Researcher: The target is the Bet v I/Major latex protein domain-containing protein from Pentapetalae, a relative of the main birch pollen allergen. The binder is a nanobody, and both chains are numbered sequentially from their first residue.

Target sequence: MGVFTYETEVVTKIPAAKLFNAVILDGDTLLPKIIPQAIKNVELIEGDGGPGSIKKITFGEGYQFKYVKHKVEAVDKENLSYSYSVIEGDALMNNALEKIVYETKVSPSPSGVGSICKSTSKYYTIGEFEIKEEQIKAGKDKSSALYKAIEAYLLANPDAY

Starting nanobody: QVQLVESGGGLVQAGGSLRLSCAASGRLYSNNIMGWFRQAPGKEREFVAVVFLSNGRTDYAHSVKGRFTISRDNAKNTVYLQMNSLKPEDTAVYYCAVDKFPFYPFFYDYWGQGTQVTVSS

A model of the two together, with the target as the first chain:
Amino acid sequence: MGVFTYETEVVTKIPAAKLFNAVILDGDTLLPKIIPQAIKNVELIEGDGGPGSIKKITFGEGYQFKYVKHKVEAVDKENLSYSYSVIEGDALMNNALEKIVYETKVSPSPSGVGSICKSTSKYYTIGEFEIKEEQIKAGKDKSSALYKAIEAYLLANPDAY
Amino acid sequence: QVQLVESGGGLVQAGGSLRLSCAASGRLYSNNIMGWFRQAPGKEREFVAVVFLSNGRTDYAHSVKGRFTISRDNAKNTVYLQMNSLKPEDTAVYYCAVDKFPFYPFFYDYWGQGTQVTVSS
């Protein structure tokens, strides 16, 4: 039993508050719109969207997972940070993982243009389970691709958010 | 770093069967996922079947359930797609794919070149 931790950093051209509002605060609506082939539906099944709330994400038939449940751990609109955990679903790999905790903070870019999205991922393992370095690289590449898709949408729709 | 080679495609009459193979070269891990996808002319690529390498669990698109079976070799570097009761609408290029980081499930990382399956009426 252990904890694997890794960090990602993605730079976007989108101002920090706009990115946070779009992805974190309105992600339940935005993500099914941007990548409908992957995310079919995001449903709030418990709570009001704040800490302790449970969301169910249903995936499209074009992806191998059927669903996951997220528990919202923290929302800080003033500091543009957000934390949630994956507590149920296919991403836990048939109980090889107890949970996955994600923490995200969005900050203005030092250049004065756009923003930096920093995320920390913690994988809580049950028994023997490892994440190899080349898998971590694949995960970082996937995170970057997702944020680039979000960036492209927001640039094409400048009046949204 | 992972290369996938599909084989076993061809021309078959409706009601017939084909067995596709996907040989993977390179390193696979027990938490990887392998899948089959297909793309018919003028249509988007669609999911067909998946196998979880950790425990052999499988899942299928509704359109092929009961007719297709995904399986893997004991060596764990080859997956198969047994396609029975084939229909003209199964005509497509079939692709094998690997997801090396399934904890972020939006994308498969590696894709094969595809193998053509044509089902004549």

How does this starting design sit?

Modeller: Mostly through its long CDR3. The binder's F103 reaches in among the target's M93, L97, I100, Y123, F129 and I131, while F101 lies against Y6, Q135, A138 and G139. Binder D99 and D109 both pair with the target's K142, and K100 pairs with E134. From CDR1, Y29 and N31 meet the stretch from E130 to Q135. In CDR2, R57 pairs with D90 and D59 with K66. All of this is computed: the structures are models, and the binding outcomes are estimates from predicted interfaces, not measurements.

Researcher: Start with D109 in CDR3, which forms a salt bridge with the target's K142. Does the D109->Y mutant outperform the baseline at binding?

Modeller: No, it is predicted to underperform by a large margin, so the baseline stays. The model doesn't settle where Y109 goes. A likely reason is charge: tyrosine cannot replace the negative partner that K142 had.

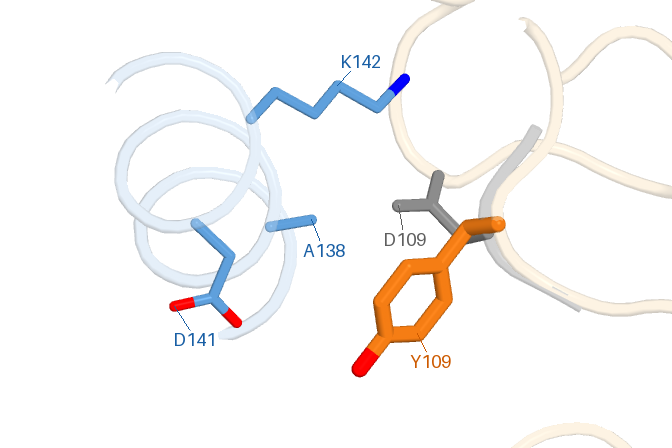
D109->Y laid onto the earlier design's pose, near the target's A138, D141 and K142 (old side chain gray, new one orange, target blue). Only one of the repeated predictions is pictured each time, with dashes for its possible hydrogen bonds; the text follows the consensus of the predictions, so the two can differ.

Researcher: In CDR1, Y29 lies against the target's K132, E134 and Q135 and hydrogen-bonds to E134. If the Y29->W mutant were made, would it lose grip on the target?

Modeller: No, its predicted grip stays about the same, and the baseline is kept. W29 still covers K132 and Q135 but gives up E134, hydrogen bond included. Perhaps the large aromatic surface that both residues offer makes up for that bond.

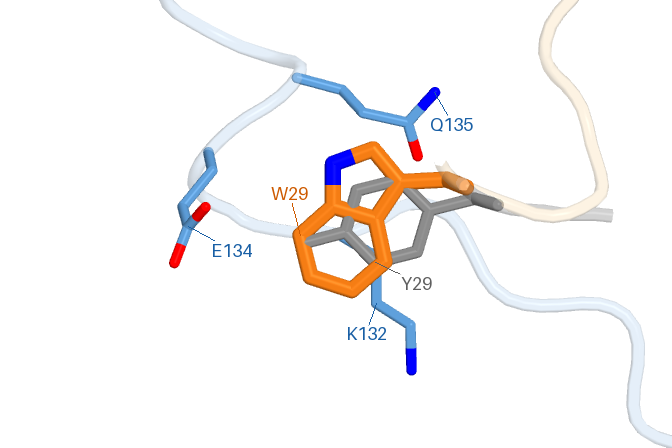
Y29->W beside the target's K132, E134 and Q135.

Researcher: F101 in CDR3 packs against the target's Y6, Q135, A138 and G139, and its backbone hydrogen-bonds to K142. How does F101->V change affinity for the target?

Modeller: It probably lowers it, by a plain margin, so the baseline is unchanged. V101 has no reliable placement in the model. Valine is also greasy, so the likely problem is size: it is too small to cover what the phenylalanine ring covered.

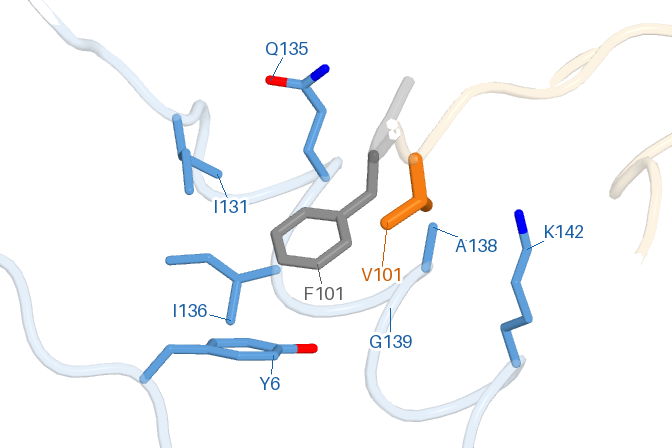
F101->V among the target's Y6, I131, Q135, I136, A138, G139 and K142.

Researcher: Back to D109 and its salt bridge with the target's K142. Could D109->I cost the binder some of its grip on the target?

Modeller: Yes, the predicted grip loosens a great deal, and the baseline stays. I109 isn't confidently placed either. Like tyrosine, isoleucine carries no charge to answer K142, so the same inference covers both replacements.

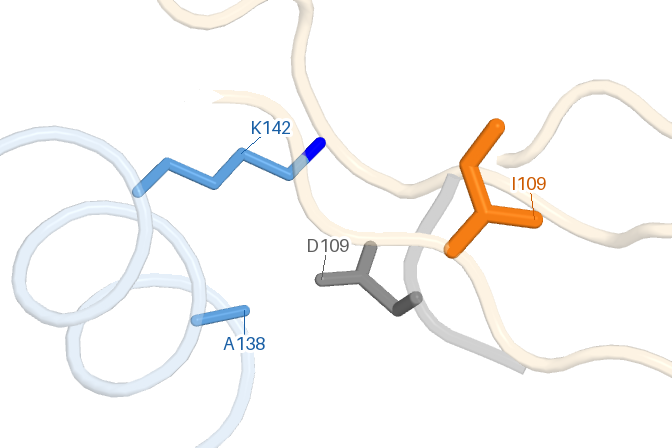
D109->I laid onto the earlier design's pose, with the target's A138 and K142.

Researcher: K100 in CDR3 forms a salt bridge with the target's E134, and its backbone hydrogen-bonds to Q135. Is the K100->L mutant expected to keep, gain or lose binding?

Modeller: It is likely to gain binding, so L100 enters the baseline. The salt bridge goes, the backbone bond to Q135 remains, and the new side chain packs on the target's A138. A greasy leucine probably suits that alanine better than a charged lysine, and in the prediction this outweighs the lost ion pair.

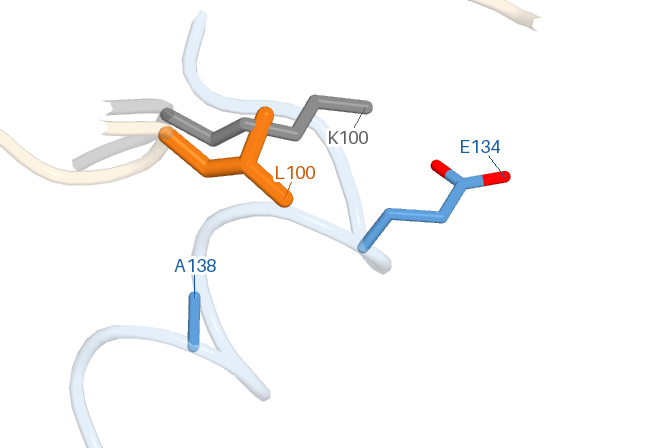
K100->L between the target's E134 and A138.

Researcher: In this new baseline, Y104 of CDR3 packs against the target's K142 and S143. Would the Y104->L mutant bind the target better or worse than the baseline?

Modeller: Better, by prediction, and L104 is carried forward. It keeps its contact with K142 and trades S143 for G139. The contacts hardly explain the gain, since F106 nearby even loses its backbone hydrogen bond to the target's Y63. Perhaps a smaller, greasy side chain simply fits more easily here.

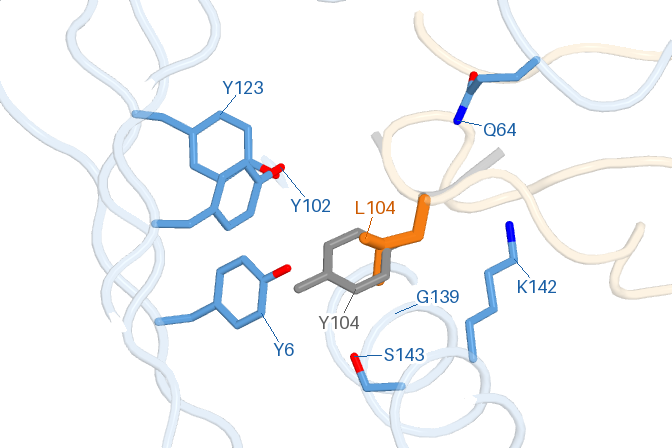
Y104->L with the target's Y6, Q64, Y102, Y123, G139, K142 and S143.

Researcher: Next, three CDR3 replacements at once: F101->N + P102->Y + L104->Q. F101 covers the target's Y6, I131, Q135, A138 and G139, P102 touches F65, and L104 touches G139 and K142. Does this mutant outperform the baseline?

Modeller: No, it is predicted to underperform badly, and the baseline stands. N101 keeps only Q135 and G139 as packing partners, though it adds a hydrogen bond to the backbone of Q135. Y102 reaches Q64, F65 and M93, and Q104 hydrogen-bonds to Y6. The new polar bonds don't seem to repay the lost greasy cover, but the three changes can't be separated.

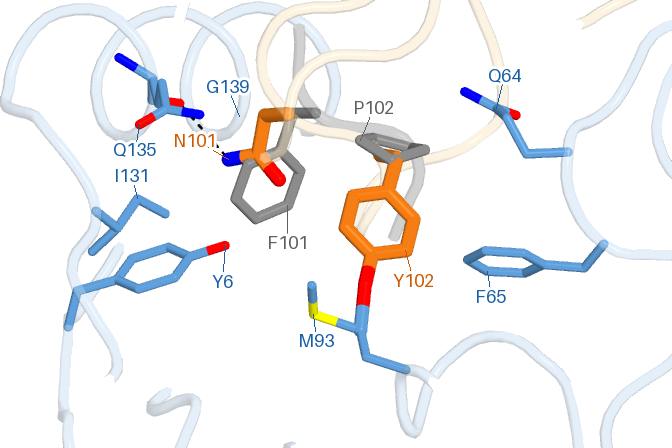
F101->N and P102->Y near the target's Y6, Q64, F65, M93, I131, Q135 and G139.

Researcher: Consider I33->Y + R57->K + P102->K. I33 and P102 both rest on the target's F65, and R57 forms a salt bridge with D90. If this mutant were made, would it lose grip?

Modeller: Yes, its predicted grip loosens greatly, so the baseline is unchanged. None of the three new side chains has a trustworthy position, so the contacts give no explanation. K57 keeps the positive charge of R57, which makes charge loss there an unlikely cause. One suspicion is K102, a charged residue where proline sat against a phenylalanine.

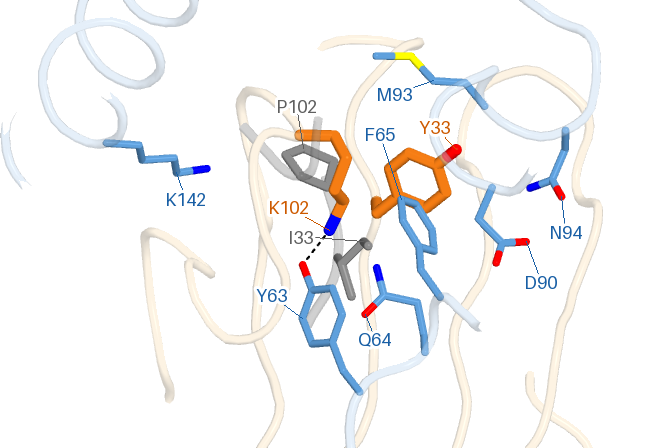
I33->Y and P102->K around the target's Y63, Q64, F65, D90, M93, N94 and K142.

Researcher: Now Y29->L + P105->E + F106->Y. Y29 packs on the target's K132 and Q135, P105 on F59, and F106 on I35, K142, A145 and L146. How does this change affinity?

Modeller: It probably lowers it, and by a lot; the baseline stays. Yet L29 touches K132, E134 and Q135, and E105 gains F59, Y63, F65 and A91 along with hydrogen bonds. Y106 is left with I39 and L146. More contacts don't mean a better prediction here. The charged E105 may be poorly placed among greasy target residues, but no single replacement can be blamed.

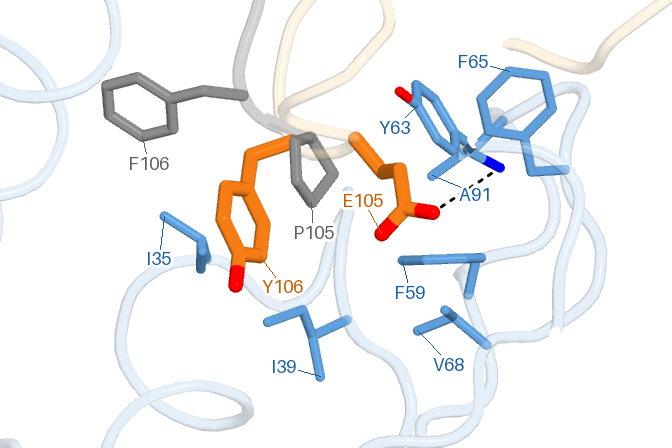
P105->E and F106->Y by the target's I35, I39, F59, Y63, F65, V68 and A91.

Researcher: What about N31->S + L100->Y + P102->I? N31 packs on the target's M93 and hydrogen-bonds to Q135, L100 packs on E134 and A138, and P102 packs on F65. Could this cost the binder some of its grip?

Modeller: Yes, the grip is expected to loosen severely, and the baseline is kept. The model leaves all three new side chains unsettled. Tyrosine may be too bulky where leucine met A138, but that is a guess within a combined change.

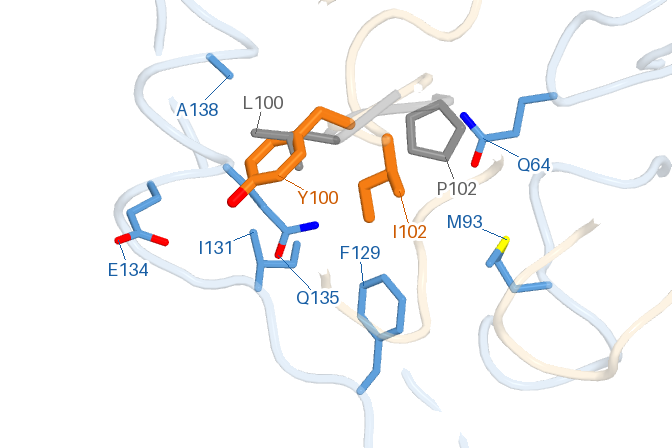
L100->Y and P102->I near the target's Q64, M93, F129, I131, E134, Q135 and A138.

Researcher: Take Y29->W + F101->V + F103->T. Y29 touches the target's K132 and Q135; F101 covers Y6, I131, Q135, A138 and G139; F103 sits against M93, Y123, F129 and I131. Is this mutant expected to keep, gain or lose binding?

Modeller: It is likely to lose binding, by a wide margin, so the baseline holds. W29 keeps both partners of Y29. V101 retains Q135, A138 and G139 but not Y6 or I131. T103 reaches I100 and Y123, with a hydrogen bond to Y123. Two phenylalanines giving way to smaller side chains probably leaves greasy target surface uncovered, though their shares can't be divided.

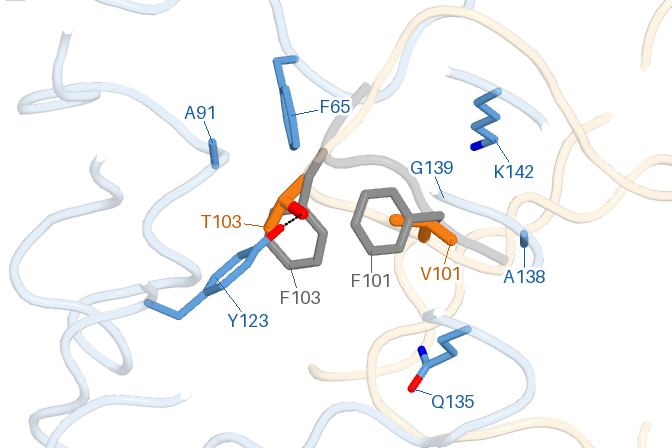
F101->V and F103->T with the target's F65, A91, Y123, Q135, A138, G139 and K142.

Researcher: Then F103 alone, with the same four partners: the target's M93, Y123, F129 and I131. Would the F103->L mutant bind better or worse than the baseline?

Modeller: Far worse, by prediction, and the baseline stays. L103 still packs on M93, Y123 and F129 and adds F65, losing only I131. Elsewhere, R57 gives up its salt bridge with the target's D90. Since leucine is greasy too, the missing aromatic ring is the likeliest reason.

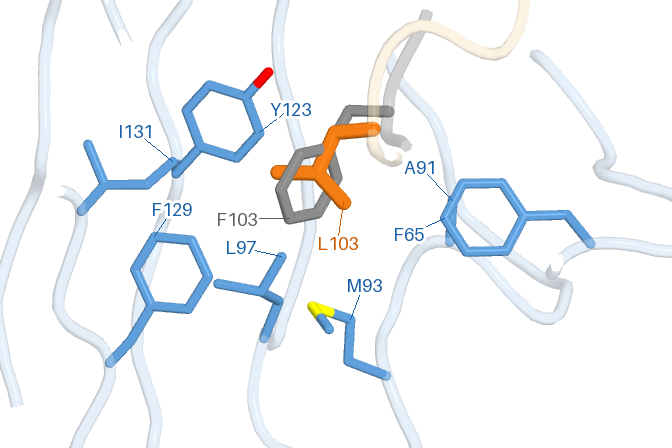
F103->L in the pocket of the target's F65, A91, M93, L97, Y123, F129 and I131.

Researcher: Next is D99->R + F103->Y + P105->I. D99 forms a salt bridge with the target's K142, F103 keeps the partners just named, and P105 packs on F59. Does this mutant outperform the baseline?

Modeller: No, it is predicted to underperform heavily, leaving the baseline as it was. None of the new side chains is placed with confidence. R99 would bring a positive charge where K142 had a negative partner, a plausible fault, but the other two replacements may share the blame.

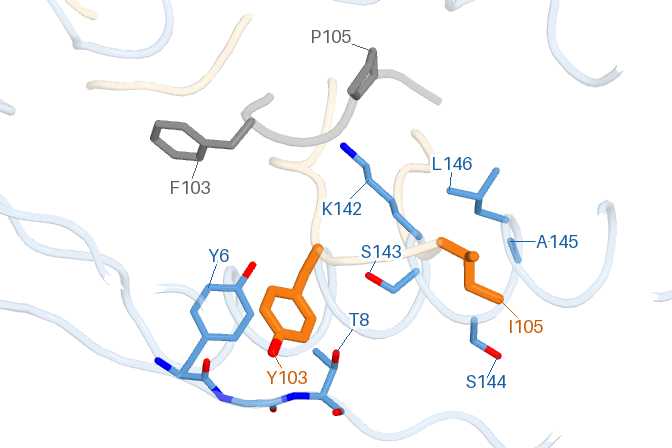
F103->Y and P105->I laid onto the earlier design's pose, with the target's Y6, E7, T8, S119, K142, S143, S144, A145 and L146.

Researcher: Now S54->N + N55->D in CDR2, plus F106->G in CDR3. S54 has no steady partner, N55 only grazes the target's N94, and F106 packs on I35, K142, A145 and L146. If this mutant were made, would it lose grip?

Modeller: No, its grip is predicted to tighten, and all three replacements join the baseline. D55 now hydrogen-bonds to N94, N54 comes lightly near M93, and G106 has only faint contact with Y63 and K142. The new bond at D55 is the visible gain. Why losing the F106 ring does no net harm isn't explained by the contacts, and the credit can't be split.

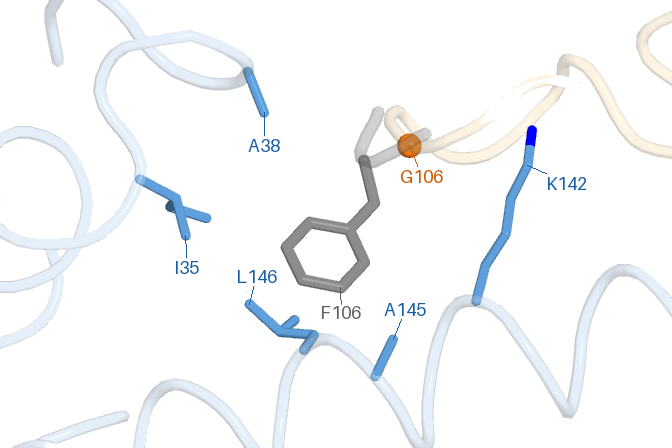
F106->G near the target's I35, A38, K142, A145 and L146.

Researcher: Y108 in CDR3 packs on the target's Q64 and hydrogen-bonds to it. How does Y108->R change affinity?

Modeller: It probably lowers it, plainly, so the baseline stays. R108 keeps the hydrogen bond to Q64 but not the packing. The flat aromatic face of tyrosine is probably what is missed.

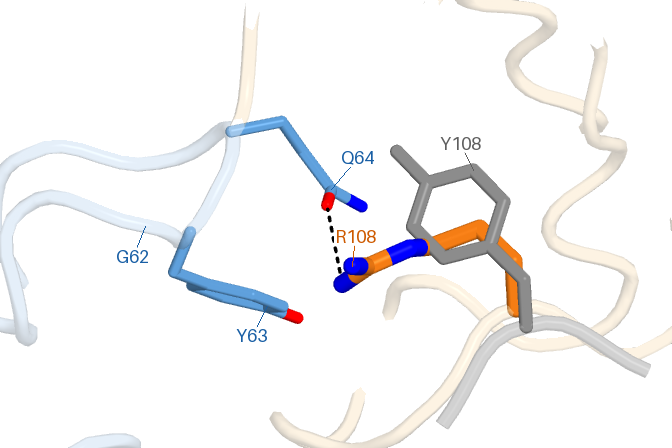
Y108->R beside the target's G62, Y63 and Q64.

Researcher: F107 in CDR3 rests on the target's D141 and K142. Could F107->E cost the binder some of its grip?

Modeller: No, the grip is expected to stay about as before, and the baseline is kept. E107 makes only glancing contact with K142. The phenylalanine's packing probably contributes little here.

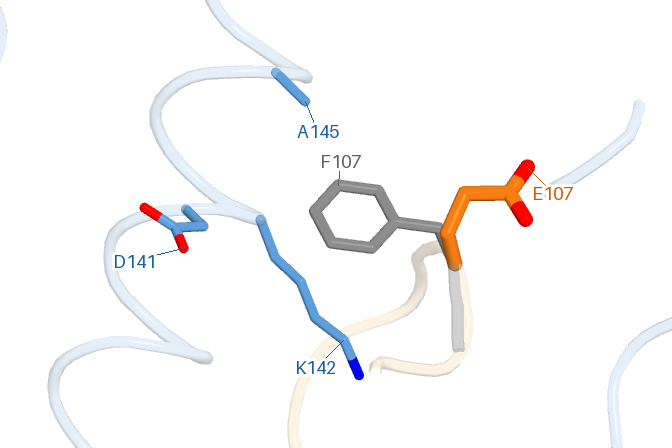
F107->E by the target's D141, K142 and A145.

Researcher: N31 in CDR1 hydrogen-bonds to the target's Q135 and to the backbone of E130. Is N31->R expected to keep, gain or lose binding?

Modeller: It is likely to lose binding, by a plain margin, so the baseline doesn't move. R31 bonds to the backbone of E128 instead and packs on F129. The longer arginine seems to overshoot the two partners that the compact asparagine reached.

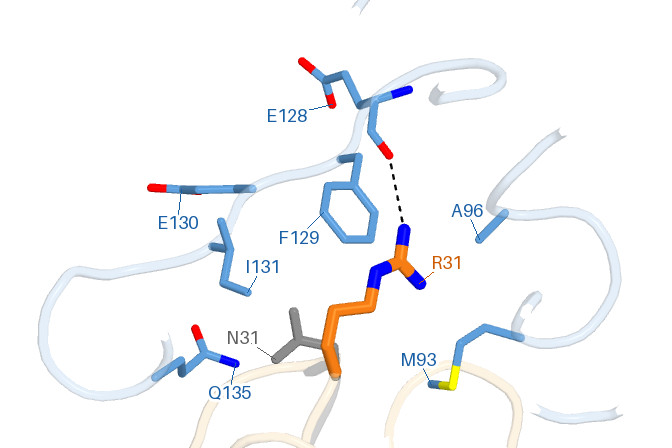
N31->R among the target's M93, A96, E128, F129, E130, I131 and Q135.

Researcher: F107 again, still against the target's D141 and K142. Would the F107->Q mutant bind better or worse than the baseline?

Modeller: Neither; the prediction puts them about level, and the baseline stays. Q107, like E107, barely meets K142. Charged or neutral, a polar residue is tolerated, which fits a position near the edge of the contact.

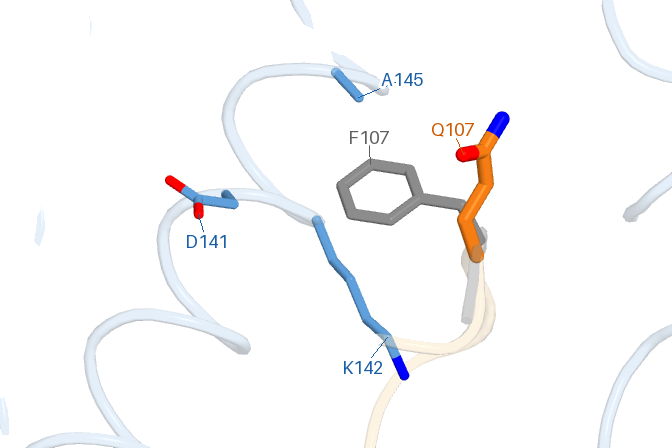
F107->Q by the target's D141, K142 and A145.

Researcher: Which design is the overall best, then?

Modeller: The baseline carrying S54->N, N55->D, K100->L, Y104->L and F106->G. It is predicted to bind far better than the starting design, and its modelled interface is held with moderate confidence. Whether it really binds is unknown.

Best design: QVQLVESGGGLVQAGGSLRLSCAASGRLYSNNIMGWFRQAPGKEREFVAVVFLNDGRTDYAHSVKGRFTISRDNAKNTVYLQMNSLKPEDTAVYYCAVDLFPFLPGFYDYWGQGTQVTVSS

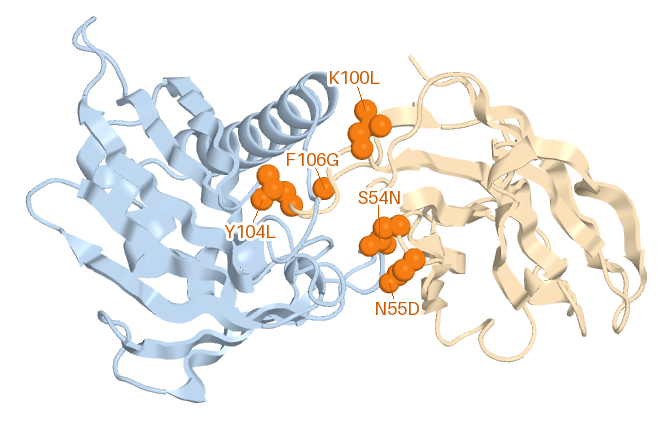
The whole final complex, target pale blue and binder pale orange, with the side chains that differ from the start as orange spheres.

Researcher: So what does this target want from a binder?

Modeller: The predictions favor large aromatic side chains at two CDR3 positions. F103 fills the greasy pocket around the target's M93, Y123 and F129, where even leucine falls far short. F101 covers Y6, Q135, A138 and G139, where valine is too little. Y108 is also best left aromatic against Q64.

At 100, leucine is favored over lysine beside A138, and at 104 leucine over tyrosine. Tyrosine at 100 and glutamine at 104 appear only in losing combinations, so the case against them is weaker.

Around the target's K142, the predictions favor acids. Replacing D109 with either neutral residue costs a lot in the starting design, though the final model no longer shows its salt bridge. D99 still pairs with K142; its reversal to arginine was tested only alongside other changes.

In CDR1, a compact asparagine at 31 suits Q135 and the backbone of E130, and arginine doesn't. Position 29 accepts tyrosine or tryptophan. In CDR2, aspartate at 55 can bond to N94, but its gain came together with N54 and G106. Position 107 is free to vary.

What to avoid is shrinking F101 or F103, or removing the acid at 109. Be wary of changing P102 or P105: every mutant that did so is predicted to be far worse, though never with that change alone. And don't judge a replacement by how many contacts it gains.